# Side chains at a minibinder interface

The target was a DUF2283 domain-containing protein.

Target sequence: MFIIRDVDYDDSYLVVDLALTGIEFKFVDGPEEDDELTVILNNKQLQRVVDVLEGRTTKSIGNYIPLPQISEREELDVCNLRSFEQHMLTLERAALGITFTPADKDLLVSFINHYLGR

Starting binder: SREERFKKKSAKAILSELLSIASELREHPGSPAVIADARERLEDLLEAAERVFGDNPAKMFEYLR

Folding the sequences together gives this model.
């Protein structure tokens, strides 16, 4: 388990931990419990996250990963903010997100790859 | 608010992409490949902006500092 803090908002963070069926991402936005959502990403979704974060996709923005286990409409958007040397994960329907540094990206990518056996 | 923070985060991501496109065009003036790539990236950027700001993507500028 580890925590990624938002670069812009001290009370926004992401908790990353192992779950039975994947990796658990808990998005927290502020001190209130109702300002959070937990999603579990499977191997396919996790590989897509890594591919985007490491620049192996053609898009910097608009890399949407469907999360049907949450809602038929919920998607995880993975962004590389090239002009700011930052990265972003958002849950569009839940209006939650985390912006983070390349160092935190490296930690996240390492955690996912270790889980995937890569 | 949660929605206001999300719109600020979305506006930041869109701005990053716009500035990156502008930088590539400036670095490679008249390059057909860079221009074609920029058009494709602008289409993706507009789609992302429309998902968050609807019919008025210029509204994103209200959320930038």
């Amino acid at each position: 388990m580890f925590i990624i803090r938002d670069v812009d908002y001290d009370d926004s963070y992401l908790v990353v931990d192992l779950a039975l069926t994947g990796i658990e991402f808990k998005f927290v936005d502020g001190p209130e419990e109702d300002d959070e959502l937990t999603v579990i990403l499977n191997n396919k979704q996790l590989q897509r996250v890594v591919d985007v974060l490491e620049g192996r996709t053609t898009k910097s923005i608009g890399n949407y990963i469907p999360l049907p286990q949450i809602s038929e409409r919920e998607e995880l958007d993975v962004c590389n903010l090239r002009s700011f040397e930052q990265h972003m994960l958002t849950l569009e329907r839940a209006a939650l997100g985390i912006t983070f540094t390349p160092a935190d990206k490296d930690l996240l990518v390492s955690f996912i790859n270790h889980y995937l056996g890569r | 608010s949660r929605e206001e923070r999300f719109k600020k985060k979305s506006a930041k991501a869109i701005l990053s992409e716009l500035l990156s496109i502008a930088s590539e065009l400036r670095e490679h003036p008249g390059s057909p490949a860079v221009i074609a790539d920029a058009r494709e990236r602008l289409e993706d950027l507009l789609e992302a902006a429309e998902r968050v700001f609807g019919d008025n993507p210029a509204k994103m500028f209200e959320y930038l500092r």

All structures and binding effects described here, however plausible, were predicted rather than measured.

## Charged positions on the binder's helices

The first design combined R5Y in helix 1 with V52N in helix 2. R5 had formed salt bridges with target D11 and D29, hydrogen-bonded to S12 and touched Y9, while V52 grazed target E92. Grafting both onto the starting binder loosened its predicted grip. Y5 lay against target Y9 and D29, and N52 remained peripheral. Lost charge pairing was a plausible cause, though neither replacement was isolated.

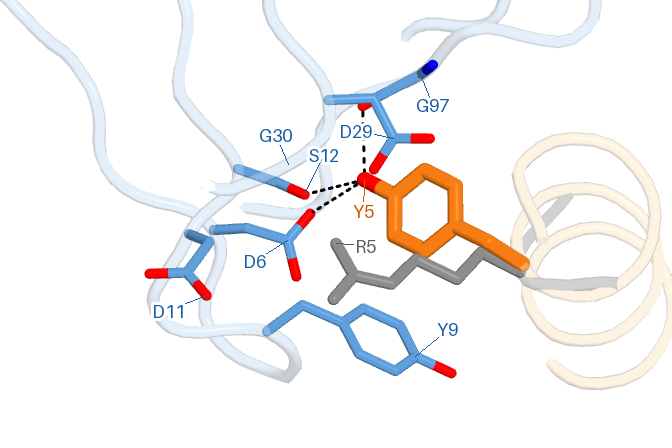
R5Y near target Y9, D11 and D29, with the old side chain gray, the new one orange and target residues blue. These views use one predicted model apiece and draw its polar contacts as dashes; the description keeps to bonds found in a majority of the models.

Next came K12Y with R51V. On helix 1, K12 had paired with target D8, hydrogen-bonded to Q86 and touched L81 and F84. On helix 2, R51 had met target Y64, E75 and E92. The computed verdict was strongly unfavorable. Y12 kept only target F84 and V51 only E92, suggesting that the vanished salt bridges mattered.

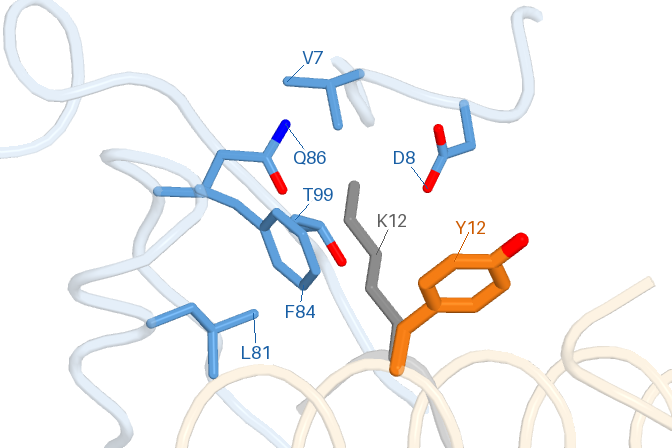
K12Y beside target D8, L81, F84 and Q86.

E24D shortened a helix 1 side chain that had no lasting target contact. Following this replacement, the binder was expected to hold about as tightly as before. D24 also found no partner, probably explaining the indifference.

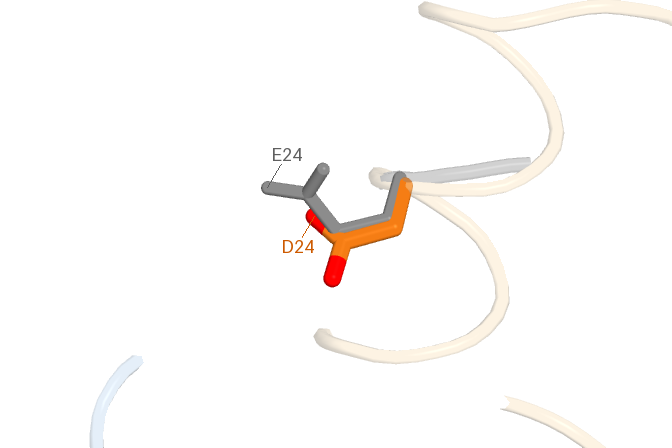
E24D, with no target residue near enough to draw.

K12Y returned with R51M, again replacing the partners of target D8, E75 and E92. Given this pair, the binder was predicted to bind far worse. Y12 touched target F84, and M51 merely brushed Y64. Methionine, like valine, cannot supply arginine's charge, but the shared K12Y could also have explained both losses.

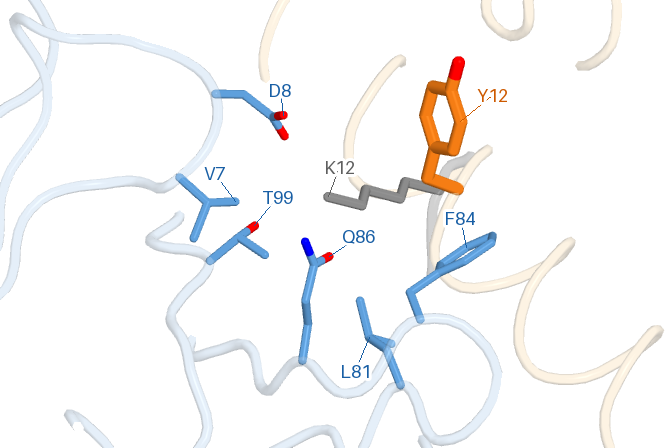
K12Y among target D8, F84 and Q86.

## Helix 1 along the target's strands

S10K, still on the starting binder, replaced a serine with no steady partner. The predicted binding call was a gain. K10 formed salt bridges with target D77 and E92 and rested against T90, hydrogen-bonding to it. Lysine's reach and charge apparently suited this acidic patch, even though binder R51 gave up its bridge to E92. This became the best design so far.

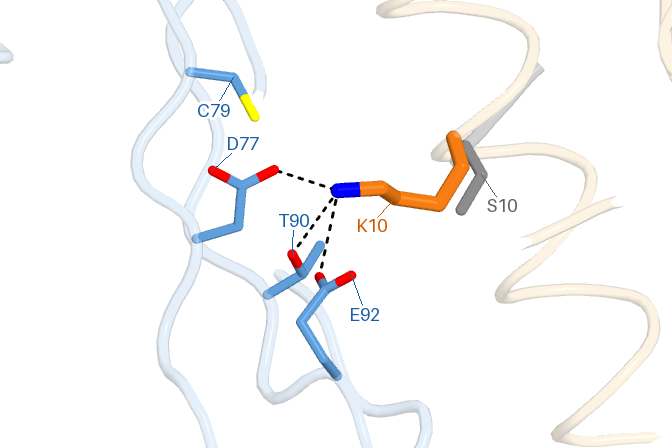
S10K with target D77, C79, T90 and E92.

R2A and K9R were added together. R2 had engaged target D34, D35 and A94 through L96, while K9 had bridged to target D6 and D29 and touched Y9, M88 and G97. Modelled binding resembled that of the best design so far. A2 made only glancing contact, whereas R9 kept the bridges and added hydrogen bonds to target S12 and T99. The effects could have been small or offsetting.

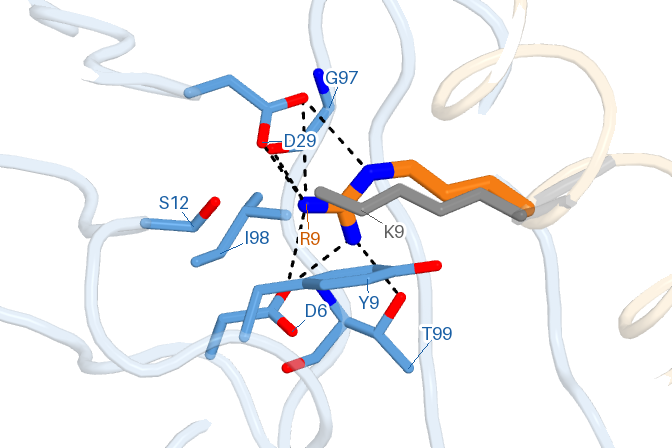
K9R near target D6, S12, D29 and T99.

Another design paired K10R, at the lysine facing target D77, T90 and E92, with A48Y, at a helix 2 alanine touching target I61. Grafting them on left the predicted grip about unchanged. R10 retained only target E92, while Y48 spread across target I61, G62 and Y64 and hydrogen-bonded to D77. The tyrosine may have made up for what the arginine surrendered.

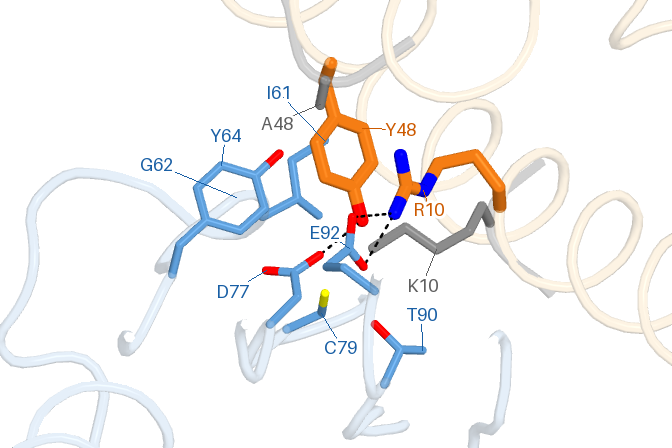
A48Y and K10R with target I61, Y64, D77 and E92.

K9R was then tried alone, at the lysine pairing with target D6 and D29. The computed verdict was neutral. Arginine again added hydrogen bonds to target S12 and T99, but the conserved positive charge perhaps mattered more than these extra bonds.

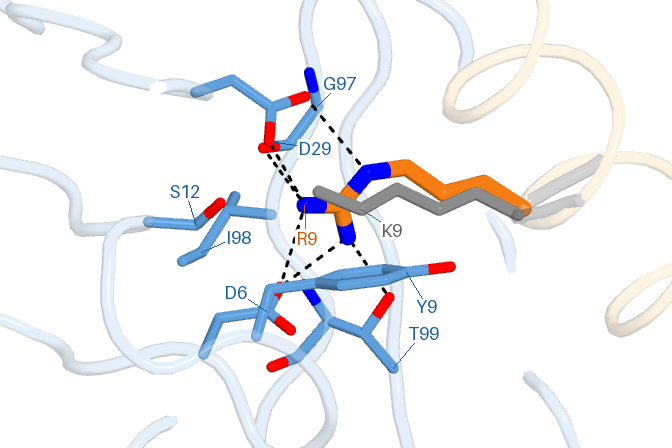
K9R beside target D6, Y9, D29 and G97.

F6D came with S20R. F6 had rested on target T90, E92 and A95, and the backbone of S20 had hydrogen-bonded to target S83. Following these replacements, the binder was expected to hold less tightly. D6 on the binder kept only target A95, and R20 lay against target R82. Losing the ring or bringing like charges together could each have hurt.

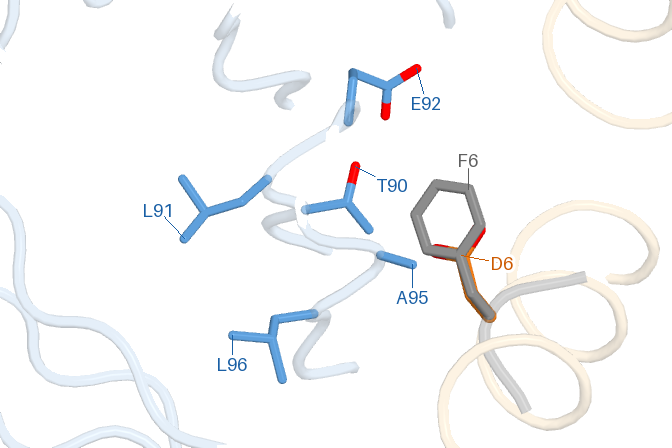
F6D near target T90, E92 and A95.

## In and around the middle of helix 1

E17L replaced a glutamate that hydrogen-bonded to target S60. Given leucine there, the binder was predicted to bind worse. L17 touched target S60, I61 and L81, but binder K12 lost hold of L81 and Q86. The added nonpolar contact apparently did not repay the lost interactions.

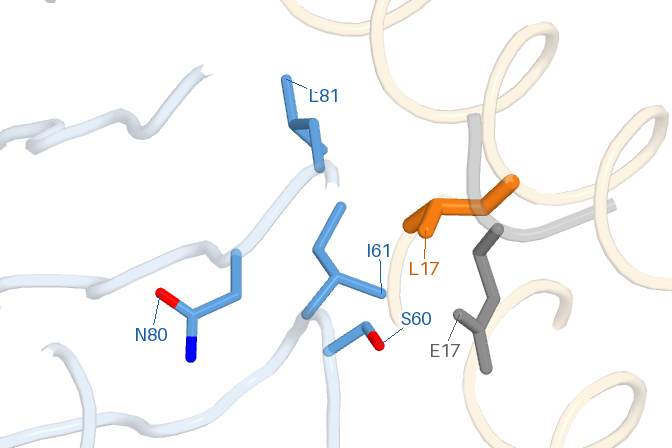
E17L with target S60, I61, N80 and L81.

A13S added a hydroxyl to an alanine nestled against target L81 and M88. The predicted call was essentially no change. Serine kept the same neighbors, presumably because it was similar in size.

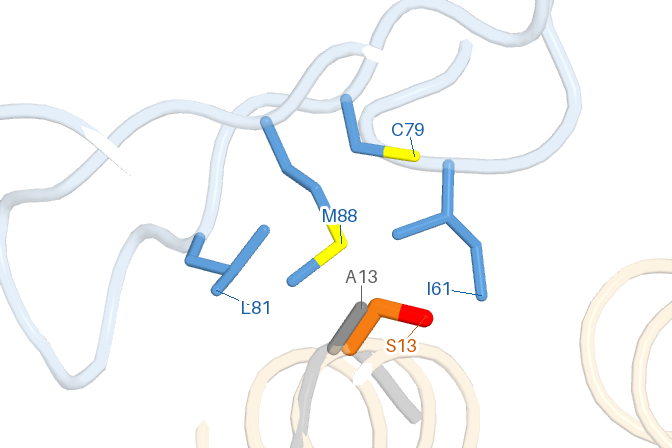
A13S beside target C79, L81 and M88.

S16E replaced a serine that touched target L81 and F84 and hydrogen-bonded to the backbone of R82 and S83. Modelled binding by this variant resembled that of the best design so far. E16 preserved the bonds to that backbone and reached target S60, while binder K9 lost its bridge to target D29. Gains and losses may have balanced.

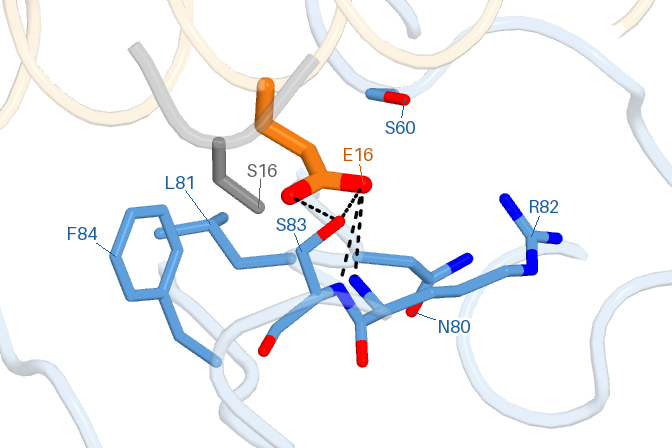
S16E among target S60, L81, R82 and S83.

F6Y modified the ring lying on target T90, E92 and A95. Grafting it on left the predicted grip much the same. Y6 kept those contacts and hydrogen-bonded to E92, suggesting that the ring counted for more than the hydroxyl. S10K remained the only replacement carried forward.

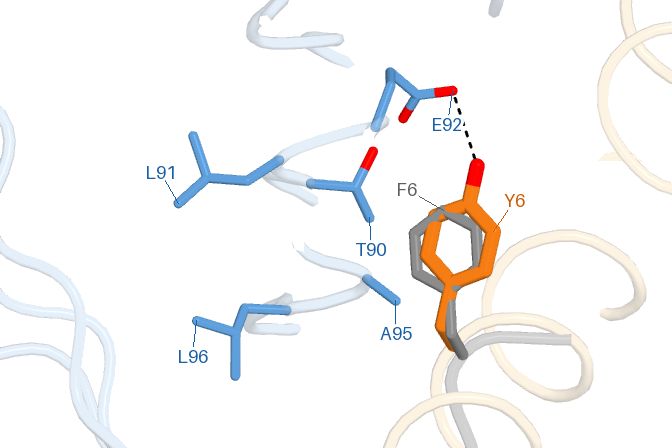
F6Y against target T90, E92 and A95.

K9R was next combined with A13Y. K9 had bridged to target D6 and D29, and A13 had touched target L81 and M88. The computed verdict was favorable. Y13 kept alanine's neighbors and reached target C79, R9 bonded as it had earlier, and binder E17 now engaged target R82. Since K9R alone had been neutral, the larger ring probably supplied the gain, perhaps with help from arginine. Both joined S10K in the best design so far.

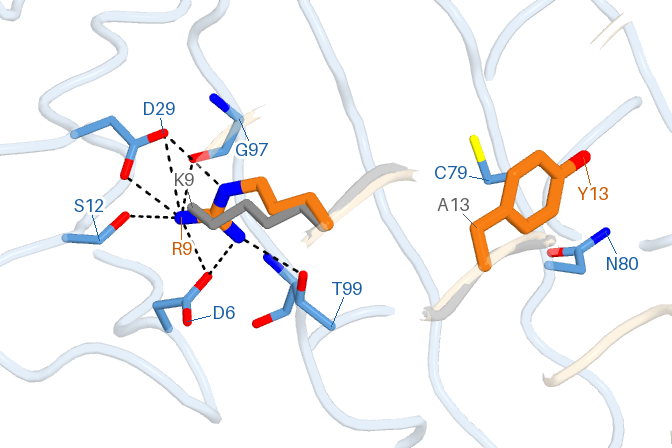
K9R and A13Y with target D6, D29, C79 and T99.

## Helix 1 and the adjoining face of helix 2

R5Y reappeared with R51E. R5 had paired with target D11 and D29, and R51 had paired with target E75 while touching Y64. Following these replacements, weaker binding was expected. Y5 hydrogen-bonded to target D11, but E51 had no steady partner. Removing positive charges opposite acidic residues was the likely problem, although the blame could not be divided.

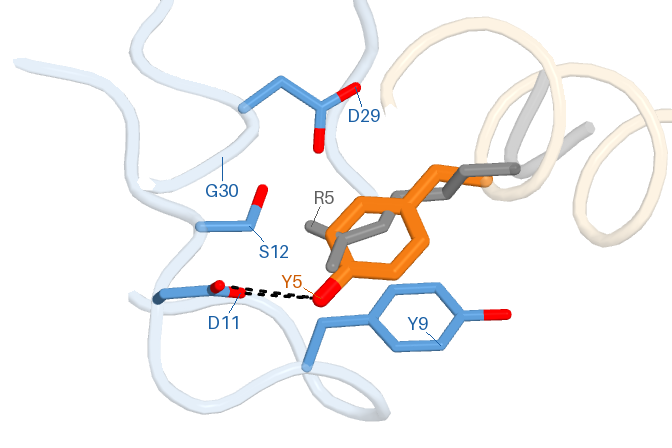
R5Y near target Y9, D11 and D29.

L19G and S20N changed neighbors facing a target helix, where L19 had touched F84 and S20 had hydrogen-bonded to S83. Given both, the binder was predicted to bind worse. The new residues only skimmed that helix, and binder L15 also lost target F84. Glycine may have removed useful bulk or loosened the binder's helix, but it was not tested alone.

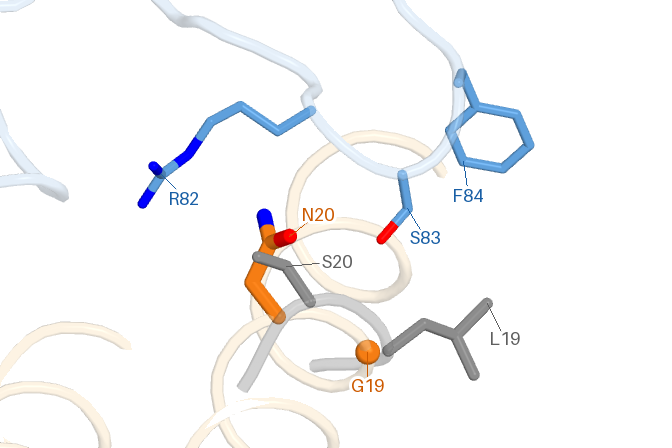
S20N and L19G beside target R82, S83 and F84.

K10D reversed the charge of the lysine engaging target D77, T90 and E92. The predicted call was a large loss. D10 kept none of those bonds and sat near the negative charge of target E92, so repulsion had probably replaced attraction.

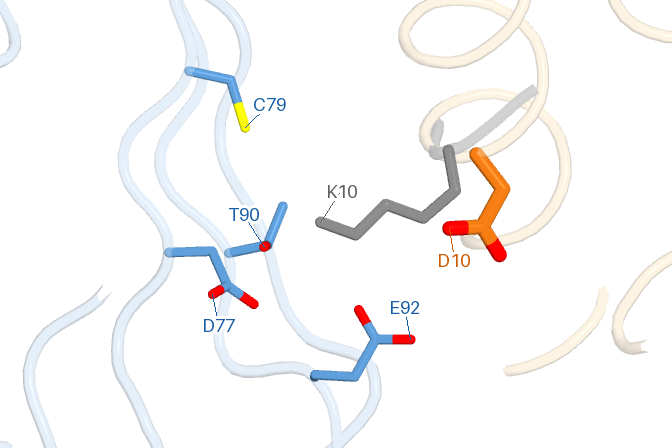
K10D with target D77, T90 and E92.

R2Q replaced the arginine that bridged to target D35, bonded to the backbone of D34 and A94, and touched A95 and L96. Modelled binding was close to that of the best design so far. Q2 kept target A94 through L96 but lost D34 and D35, suggesting that this salt bridge near the binder's tip contributed little.

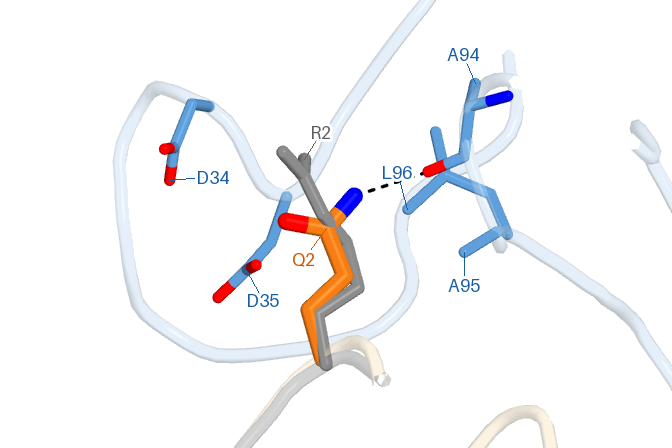
R2Q near target D34, D35, A94 and L96.

E17Q was paired with D44Y. Both old residues had touched target I61, and E17 had also held target R82 by a salt bridge and a hydrogen bond to its backbone. Grafting the pair on loosened the predicted grip. Q17 traded R82 for the backbone of target N80, while Y44 extended to target G62 and Y64. Losing the R82 pairing may have outweighed the new contacts, though either replacement could have been responsible.

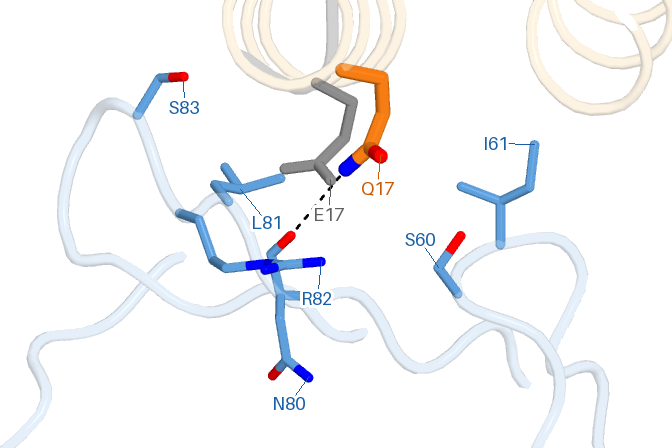
E17Q among target I61, N80 and R82.

## The interface as a whole

The best design overall carried K9R, S10K and A13Y. It was predicted to bind far better than the starting binder, with a confidently modelled interface.

Final binder: SREERFKKRKAKYILSELLSIASELREHPGSPAVIADARERLEDLLEAAERVFGDNPAKMFEYLR

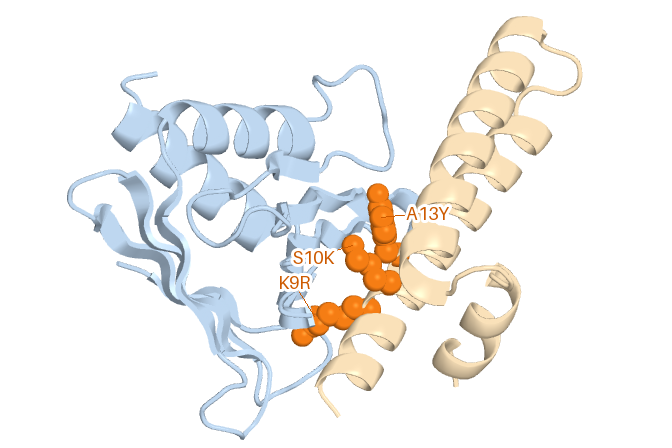
The final complex, with the target pale blue, the binder pale orange and the side chains changed from the start as orange spheres.

The predictions favored a binder whose first helix offered positive side chains to the target's acidic residues. The clearest case was lysine at position 10, facing target D77 and E92. Position 9 accepted lysine or arginine opposite target D6 and D29. Paired replacements also supported, less directly, keeping binder R5, K12 and, on helix 2, R51. The charge at position 2 appeared dispensable.

For close packing, the predictions favored tyrosine at position 13, alongside R9, against target C79, L81 and M88. Either phenylalanine or tyrosine served at position 6. Near the target helix spanning R82 to F84, they favored retaining binder E17, L19 and S20.

They argued most directly against aspartate at position 10 and leucine at position 17, and more tentatively against trading the salt bridges at positions 5, 12 and 51 for uncharged contacts. Extra hydrogen bonds alone did not reliably improve predicted binding.